The surface that this nanobody covered on its target, a NifU N-terminal domain-containing protein from Gammaproteobacteria, combined a strand with a neighboring helix. Hydrophobic side chains lay at its center, with charged ones around the rim.

Target sequence: MKLLKNKQHDLYNTTVMDLFYRSRYCENNNKLKGVSIECKKSDVATGSILKLICKTENNKISSARYQVYGCPYLMASAEWLCETVQGKSASQLKKLKIMDLMKILSIPTERKSIILILEDVVDGIRLQL

Starting nanobody: QVQLVESGGGLVQAGGSLRLSCAASGNYSSVSRFGWYRQTPGSQRELVATILLFRGDAAGNTNYVDSVKGRFTISGDNAKNTVYLQMSSLKPEDTAVYYCNLKTLDRTDGDELDYWGQGTQVTVSS

Structure prediction before any mutation:
């Protein structure tokens, strides 16, 4: 897993690969106890799935975890999202510039649906805060 | 502008069942959080159940207040833009006016929008 093959290595910048392998917020066991909110989005066209699971404290996100199936861009985006939403209120989530990930991760235009998945999931979390 | 119309309330004996409907009309974003709330005179509205939908499809938790868990079920019908509350094993303490609520986002600026129905009376007799 430490090495990418030829063409895949050329597609993913170092930021994508760092987030993809870091996987700090990936949740495999649903071990979040207490009151939690969640939002899941599936995209049939790409076969992608993102689920965000959050605990709240004082109407702010106190922890965030994700479950994901999809390409490395989506996986890196989910990791970034969980780190970014820590401590945020609904009004702060509204102000997130998720489209900036296109530049930060060098996401190709044909994979812009990744941004839409993230935006939908964040919006779903916002409506539950 | 969104309008919510509740129906299905009425008088029922304890132990009986009712299904409340909330039909939504108008334009709102693809993501929506529907809720059922209830209120007795002199008290604050109490959350009963919520469901998160993407274009009518379930997208997250359903939530219930503890007193209705196992007896009430919230669900959506994406073909009809309608949310239901199936109430079973009704108790006199469930007597209240039940309100449908929709929380959604403005398509343009992302502001939170909050809509309420007019309410439907549920009365559970012993």
């Amino acid at each position: 897993m430490k090495l990418l093959k030829n063409k895949q290595h050329d597609l993913y910048n170092t930021t994508v690969m760092d987030l993809f392998y870091r996987s700090r917020y990936c949740e495999n066991n649903n071990k979040l106890k207490g009151v939690s909110i969640e939002c899941k989005k599936s995209d049939v066209a790409t076969g992608s799935i993102l689920k965000l699971i959050c605990k709240t404290e004082n109407n702010k996100i106190s922890s965030a975890r994700y479950q994901v199936y999809g390409c490395p861009y989506l996986m890196a985006s989910a990791e970034w999202l969980c780190e970014t939403v820590q401590g945020k209120s609904a009004s702060q989530l509204k102000k997130l510039k998720i489209m900036d990930l296109m530049k930060i991760l060098s996401i190709p235009t044909e994979r812009k649906s990744i941004i839409l998945i993230l935006e939908d999931v964040v919006d779903g979390i916002r409506l539950q805060l | 502008q969104v309008q919510l119309v509740e129906s299905g309330g009425g008088l029922v004996q304890a132990g009986g069942s009712l299904r409340l409907s909330c039909a939504a009309s108008g334009n709102y974003s693809s993501v929506s959080r529907f809720g059922w709330y209830r209120q007795t005179p002199g008290s604050q509205r109490e959350l009963v159940a919520t469901i998160l939908l993407f274009r009518g499809d379930a997208a997250g938790n359903t939530n219930y207040v503890d007193s209705v868990k196992g007896r009430f079920t919230i669900s959506g019908d994406n073909a009809k833009n309608t949310v239901y509350l199936q109430m079973s094993s009704l108790k006199p303490e469930d007597t209240a006016v039940y309100y449908c609520n929709l929380k959604t986002l403005d398509r343009t600026d992302g502001d939170e929008l909050d809509y309420w129905g007019q309410g439907t009376q549920v009365t559970v007799s012993s």

All structures and outcomes here came from computational prediction rather than experiment. Numbering is sequential along each chain, not by an antibody scheme. Replacements were always in the binder, and each design was compared with the parent sequence, the best up to that point, which changed only upon an improvement.

The predicted verdict on R33V+A59T+T104M+E112Y was a large setback. In CDR1, R33 had lain against target L127 and Q128 and hydrogen-bonded to the L127 backbone, while A59 in CDR2 had bonded to the backbone of target K40. The design could not be placed reliably, and no single replacement could be blamed.

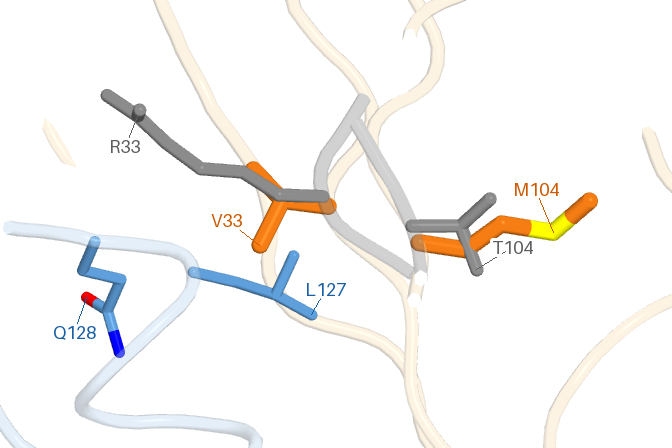
R33V and T104M near target L127 and Q128, with old side chains gray, new ones orange and target residues blue. The close-ups each come from a single predicted structure, whose polar contacts are dashed; the text follows the consensus of the predictions, so the two can differ.

Predicted binding strength for R33H+A59G seemed level with that of the parent sequence. Histidine kept the contacts with target L127 and Q128 without the hydrogen bond, and G59 lost the bond to target K40. Neither bond, by inference, was essential here.

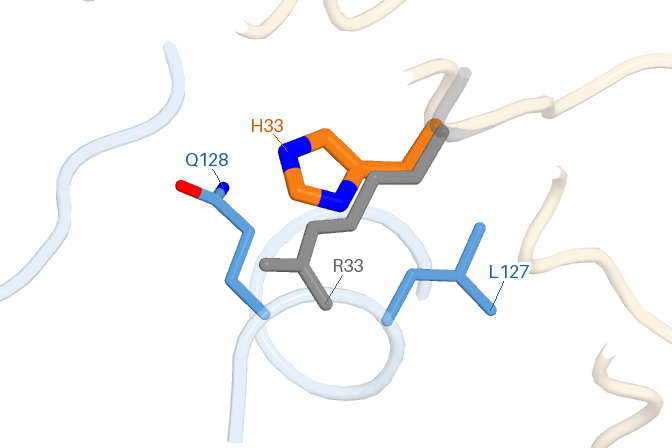
R33H beside target L127 and Q128.

Set against the parent sequence, F54Y+L105V+D109N+G110E showed inferior modelled binding. Y54 gained a hydrogen bond to target K41 but left C39 and D120, and the shorter V105 no longer reached target R126. E110 formed a salt bridge with that arginine but sat near target D123. Repulsion between those acids, or the lost packing, may have outweighed the gains.

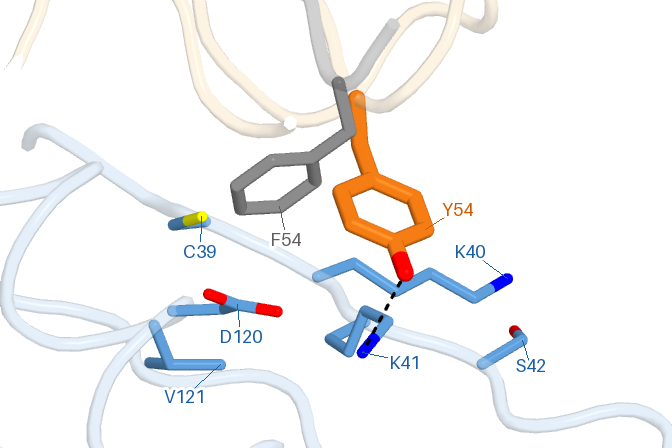
F54Y among target C39, K41 and D120.

R33W+K103F was predicted to perform far worse than the parent sequence. Both positions had bordered target L127, K103 only marginally. Two bulky rings may have crowded that spot, although no dependable pose emerged to show it.

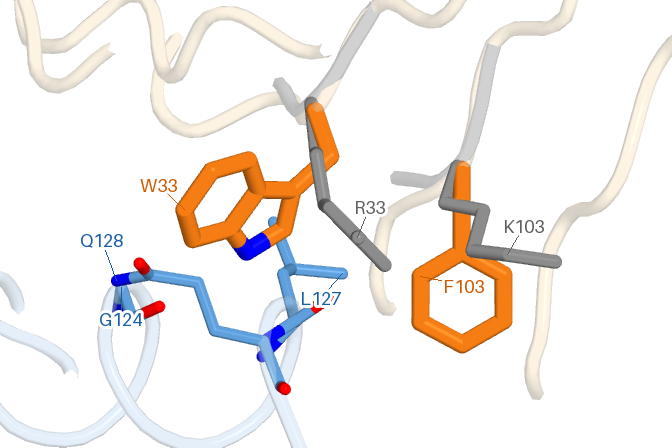
R33W+K103F laid onto the earlier pose, near target G124, L127 and Q128.

The model suggested that A59L+D109E left affinity lower than before. L59 lost the backbone bond to target K40, while position 109 still only grazed target K94. The design with G59 had lost the same bond without a net penalty, so the contacts did not fully explain this result.

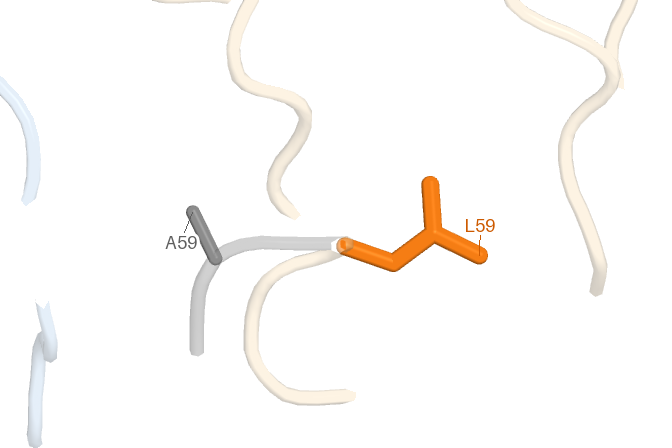
A59L with the old binder laid onto the new pose and no target residue close enough to draw.

For F54I+L105P+D109T+E112I, the prediction was an improvement. In CDR3, E112 had hardly reached the target, whereas I112 rested against target R126 and L127, a plausible fit of isoleucine to leucine and to arginine's hydrocarbon stem. P105 kept contact with target D123 and L127, and I54 with target C39. Binder R55 and D57 also gained hydrogen bonds to target K41 and S42, respectively. The credit could not be divided, and all four replacements entered the parent sequence.

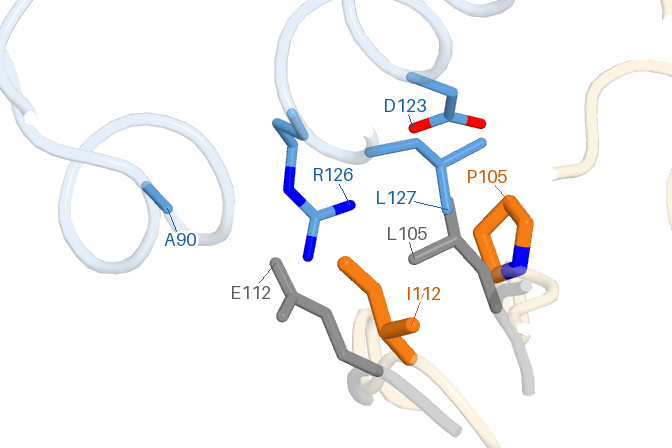
L105P and E112I near target A90, D123, R126 and L127.

Computed binding strength for V31L+D111S appeared far lower than for this new parent sequence. V31 had touched target D120, and D111 had formed a salt bridge with target K94. No trustworthy pose remained. Serine's lack of charge and leucine's extra bulk were both possible causes.

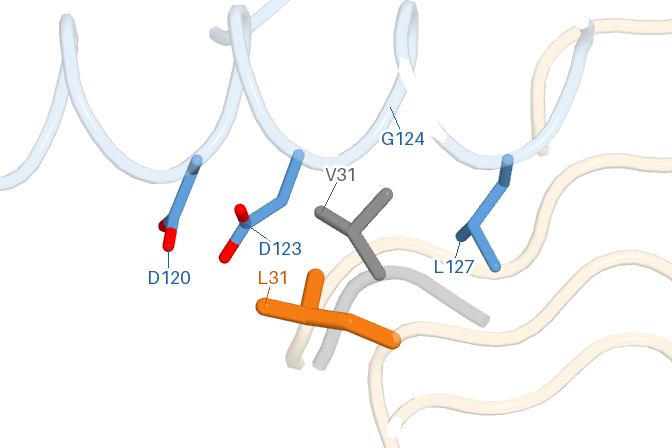
V31L near target D120, D123, G124 and L127.

When S30A+D57R+K103M+R107I was compared with the parent sequence, its predicted binding was far inferior. R107 had made salt bridges with target E119, D120 and D123, and D57 had hydrogen-bonded to target S42. Isoleucine could not pair with those acids, and R57 may have repelled target K41, but the pose was too uncertain to confirm either explanation.

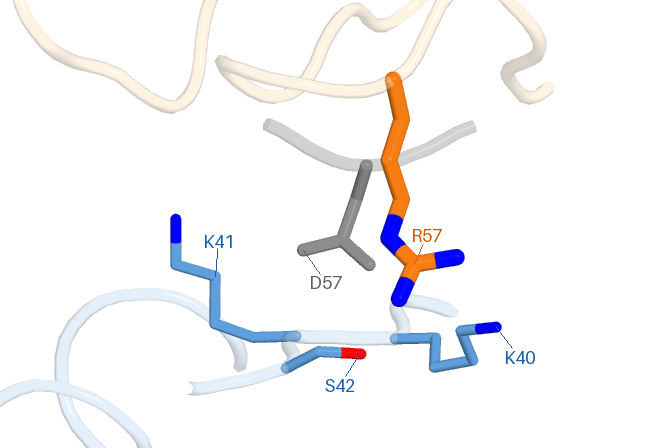
D57R laid onto the earlier pose, beside target K40, K41 and S42.

L52F, made alone, performed far worse than the parent sequence in the prediction. Phenylalanine met the same target residues as leucine had: C39, G124 and L127, where strand and helix came together. However, binder R33 lost its packing against target L127, and binder R107 its salt bridge to target E119. The ring was probably too large for this central site and disturbed the fit around it.

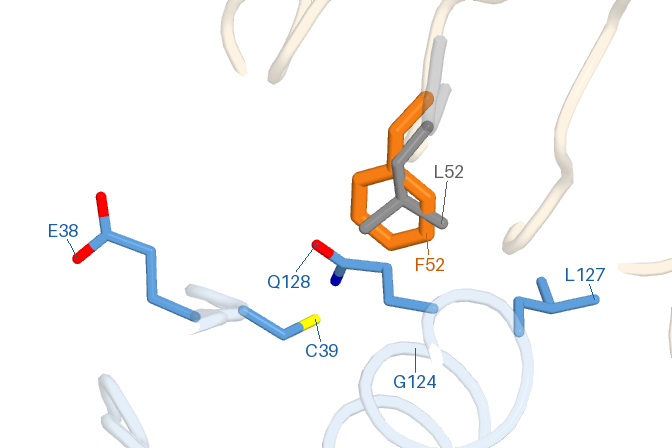
L52F among target C39, G124 and L127.

According to the model, L52F+D57S+K103Y+R107S left affinity far lower than before, with no reliable placement. The serines replaced side chains that had engaged target S42 and the helix's acidic patch. Since L52F alone had been very costly, the design said little about its other replacements.

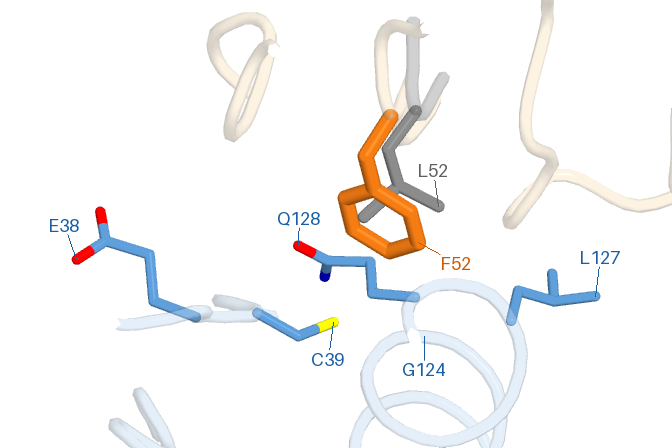
L52F near target E38, C39, G124, L127 and Q128.

The computed result for D111Q+I112E was a large setback. Glutamine removed the charge that had paired with target K94, and glutamate removed the hydrophobic side chain beside target R126 and L127. Either loss could have mattered, and the new contacts could not be established.

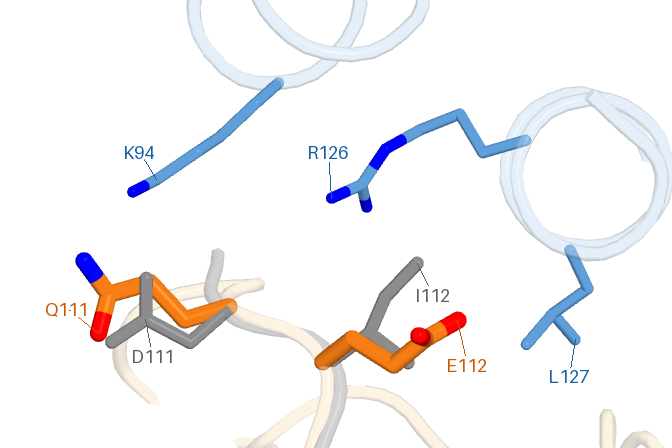
D111Q+I112E laid onto the earlier pose, near target K94, R126 and L127.

With D111Y, expected binding strength fell below that of the parent sequence. Tyrosine still lay against target K94, but the salt bridge was gone. This isolated replacement suggested that the lysine was better served by an opposite charge than by contact alone, consistent with the designs carrying serine or glutamine there.

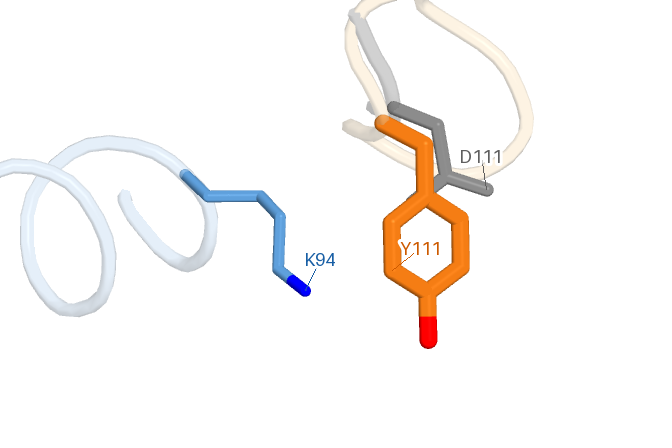
D111Y beside target K94.

Set beside the parent sequence, S32A+I54V+P105L+R107Y was about indistinguishable in modelled binding. L105 kept proline's contacts with target D123 and L127, while V54 only skimmed the strand. Y107 gave up arginine's salt bridges, so these were apparently dispensable here, or offset by changes such as binder V31 regaining contact with target L127. The replacements were not kept.

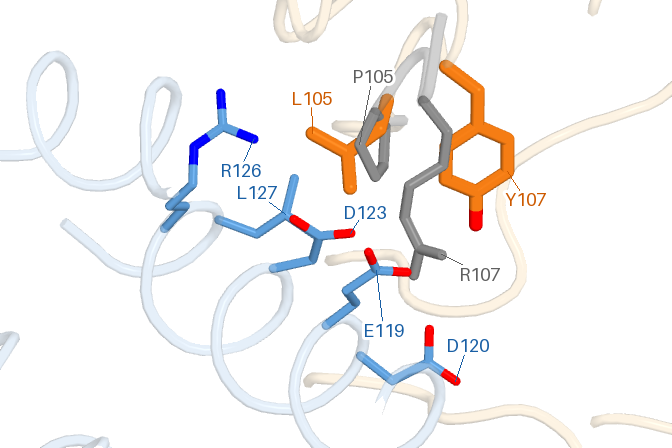
P105L and R107Y near target E119, D120, D123 and L127.

Against the target, S30W+T109V was predicted to do far worse than the parent sequence. S30 and T109 had only brushed target D120 and K94, respectively, so lost contacts explained little. Tryptophan may have lacked room, but there was no credible pose to check.

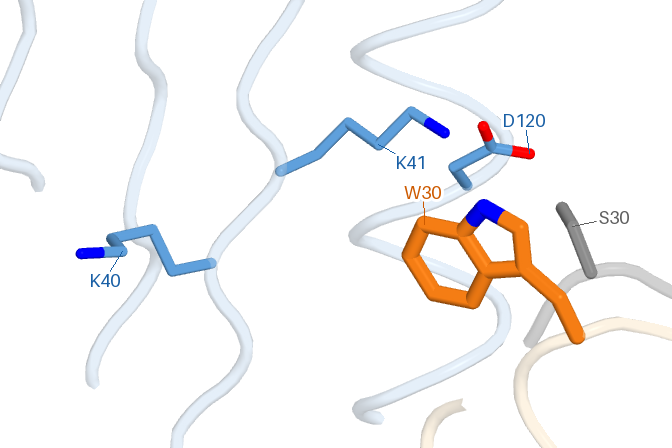
S30W near target K40, K41 and D120.

The model indicated that R33L+F34W raised affinity. L33 stayed against target L127 without arginine's hydrogen bond, pairing two hydrophobic side chains, and binder V31 gained contact with target D123. Like the phenylalanine before it, W34 made no consistent contact with the target, so any contribution was probably indirect. Their effects were not separated, and both joined the parent sequence.

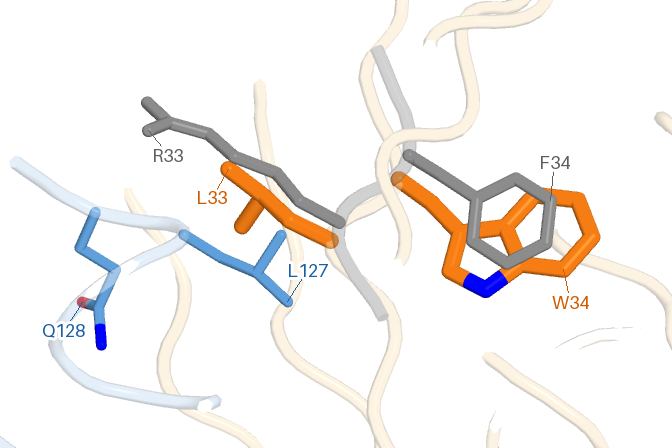
R33L+F34W with target L127 and Q128.

For D57E, the predicted outcome was an improvement. Aspartate had touched target K41 and hydrogen-bonded to S42, yet the longer glutamate held no lasting contact. Binder L52 gained contact with target Q128 and binder I54 with target D120, while binder R55 lost its hydrogen bond to target K41 and sat near that like charge. The loop may have settled into better packing, though the contacts gave no clear explanation. The replacement was kept.

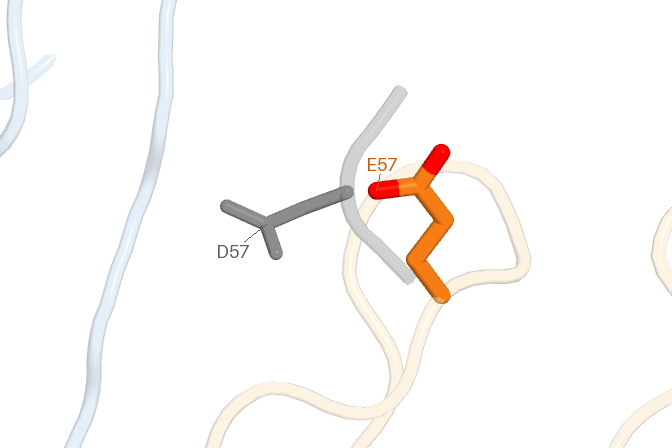
D57E with the old binder laid onto the new pose and no target residue within drawing range.

The best design overall thus carried R33L+F34W+F54I+D57E+L105P+D109T+E112I. It was predicted to bind far better than the starting nanobody, with a confidently modelled interface.

Final nanobody: QVQLVESGGGLVQAGGSLRLSCAASGNYSSVSLWGWYRQTPGSQRELVATILLIRGEAAGNTNYVDSVKGRFTISGDNAKNTVYLQMSSLKPEDTAVYYCNLKTPDRTTGDILDYWGQGTQVTVSS

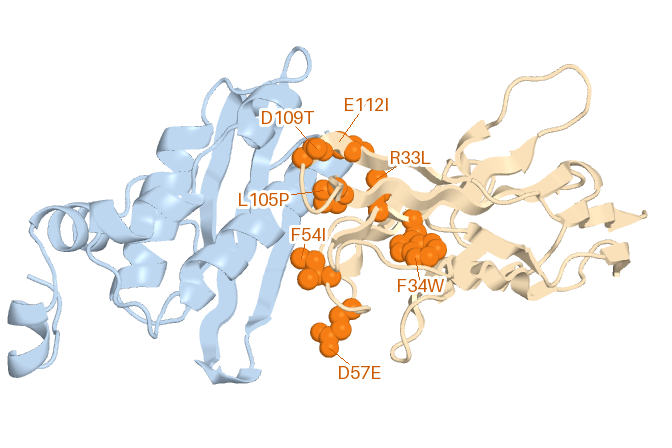
The whole final complex, with the target pale blue, the binder pale orange and side chains that differ from the start as orange spheres.

Taken together, the predictions favored nonpolar side chains of moderate size around target L127: leucine at binder positions 33 and 52, isoleucine at 112, and proline or perhaps leucine at 105. Binder V31 and I54 extended this cover toward target D120. At the rim, they favored aspartate at binder position 111 to pair with target K94, while binder A59, N61 and G110 supplied hydrogen bonds involving the backbone. They argued against phenylalanine at 52, against losing the charge at 111 and, less certainly because those replacements came in groups, against large rings at 30 and 103 or tryptophan at 33.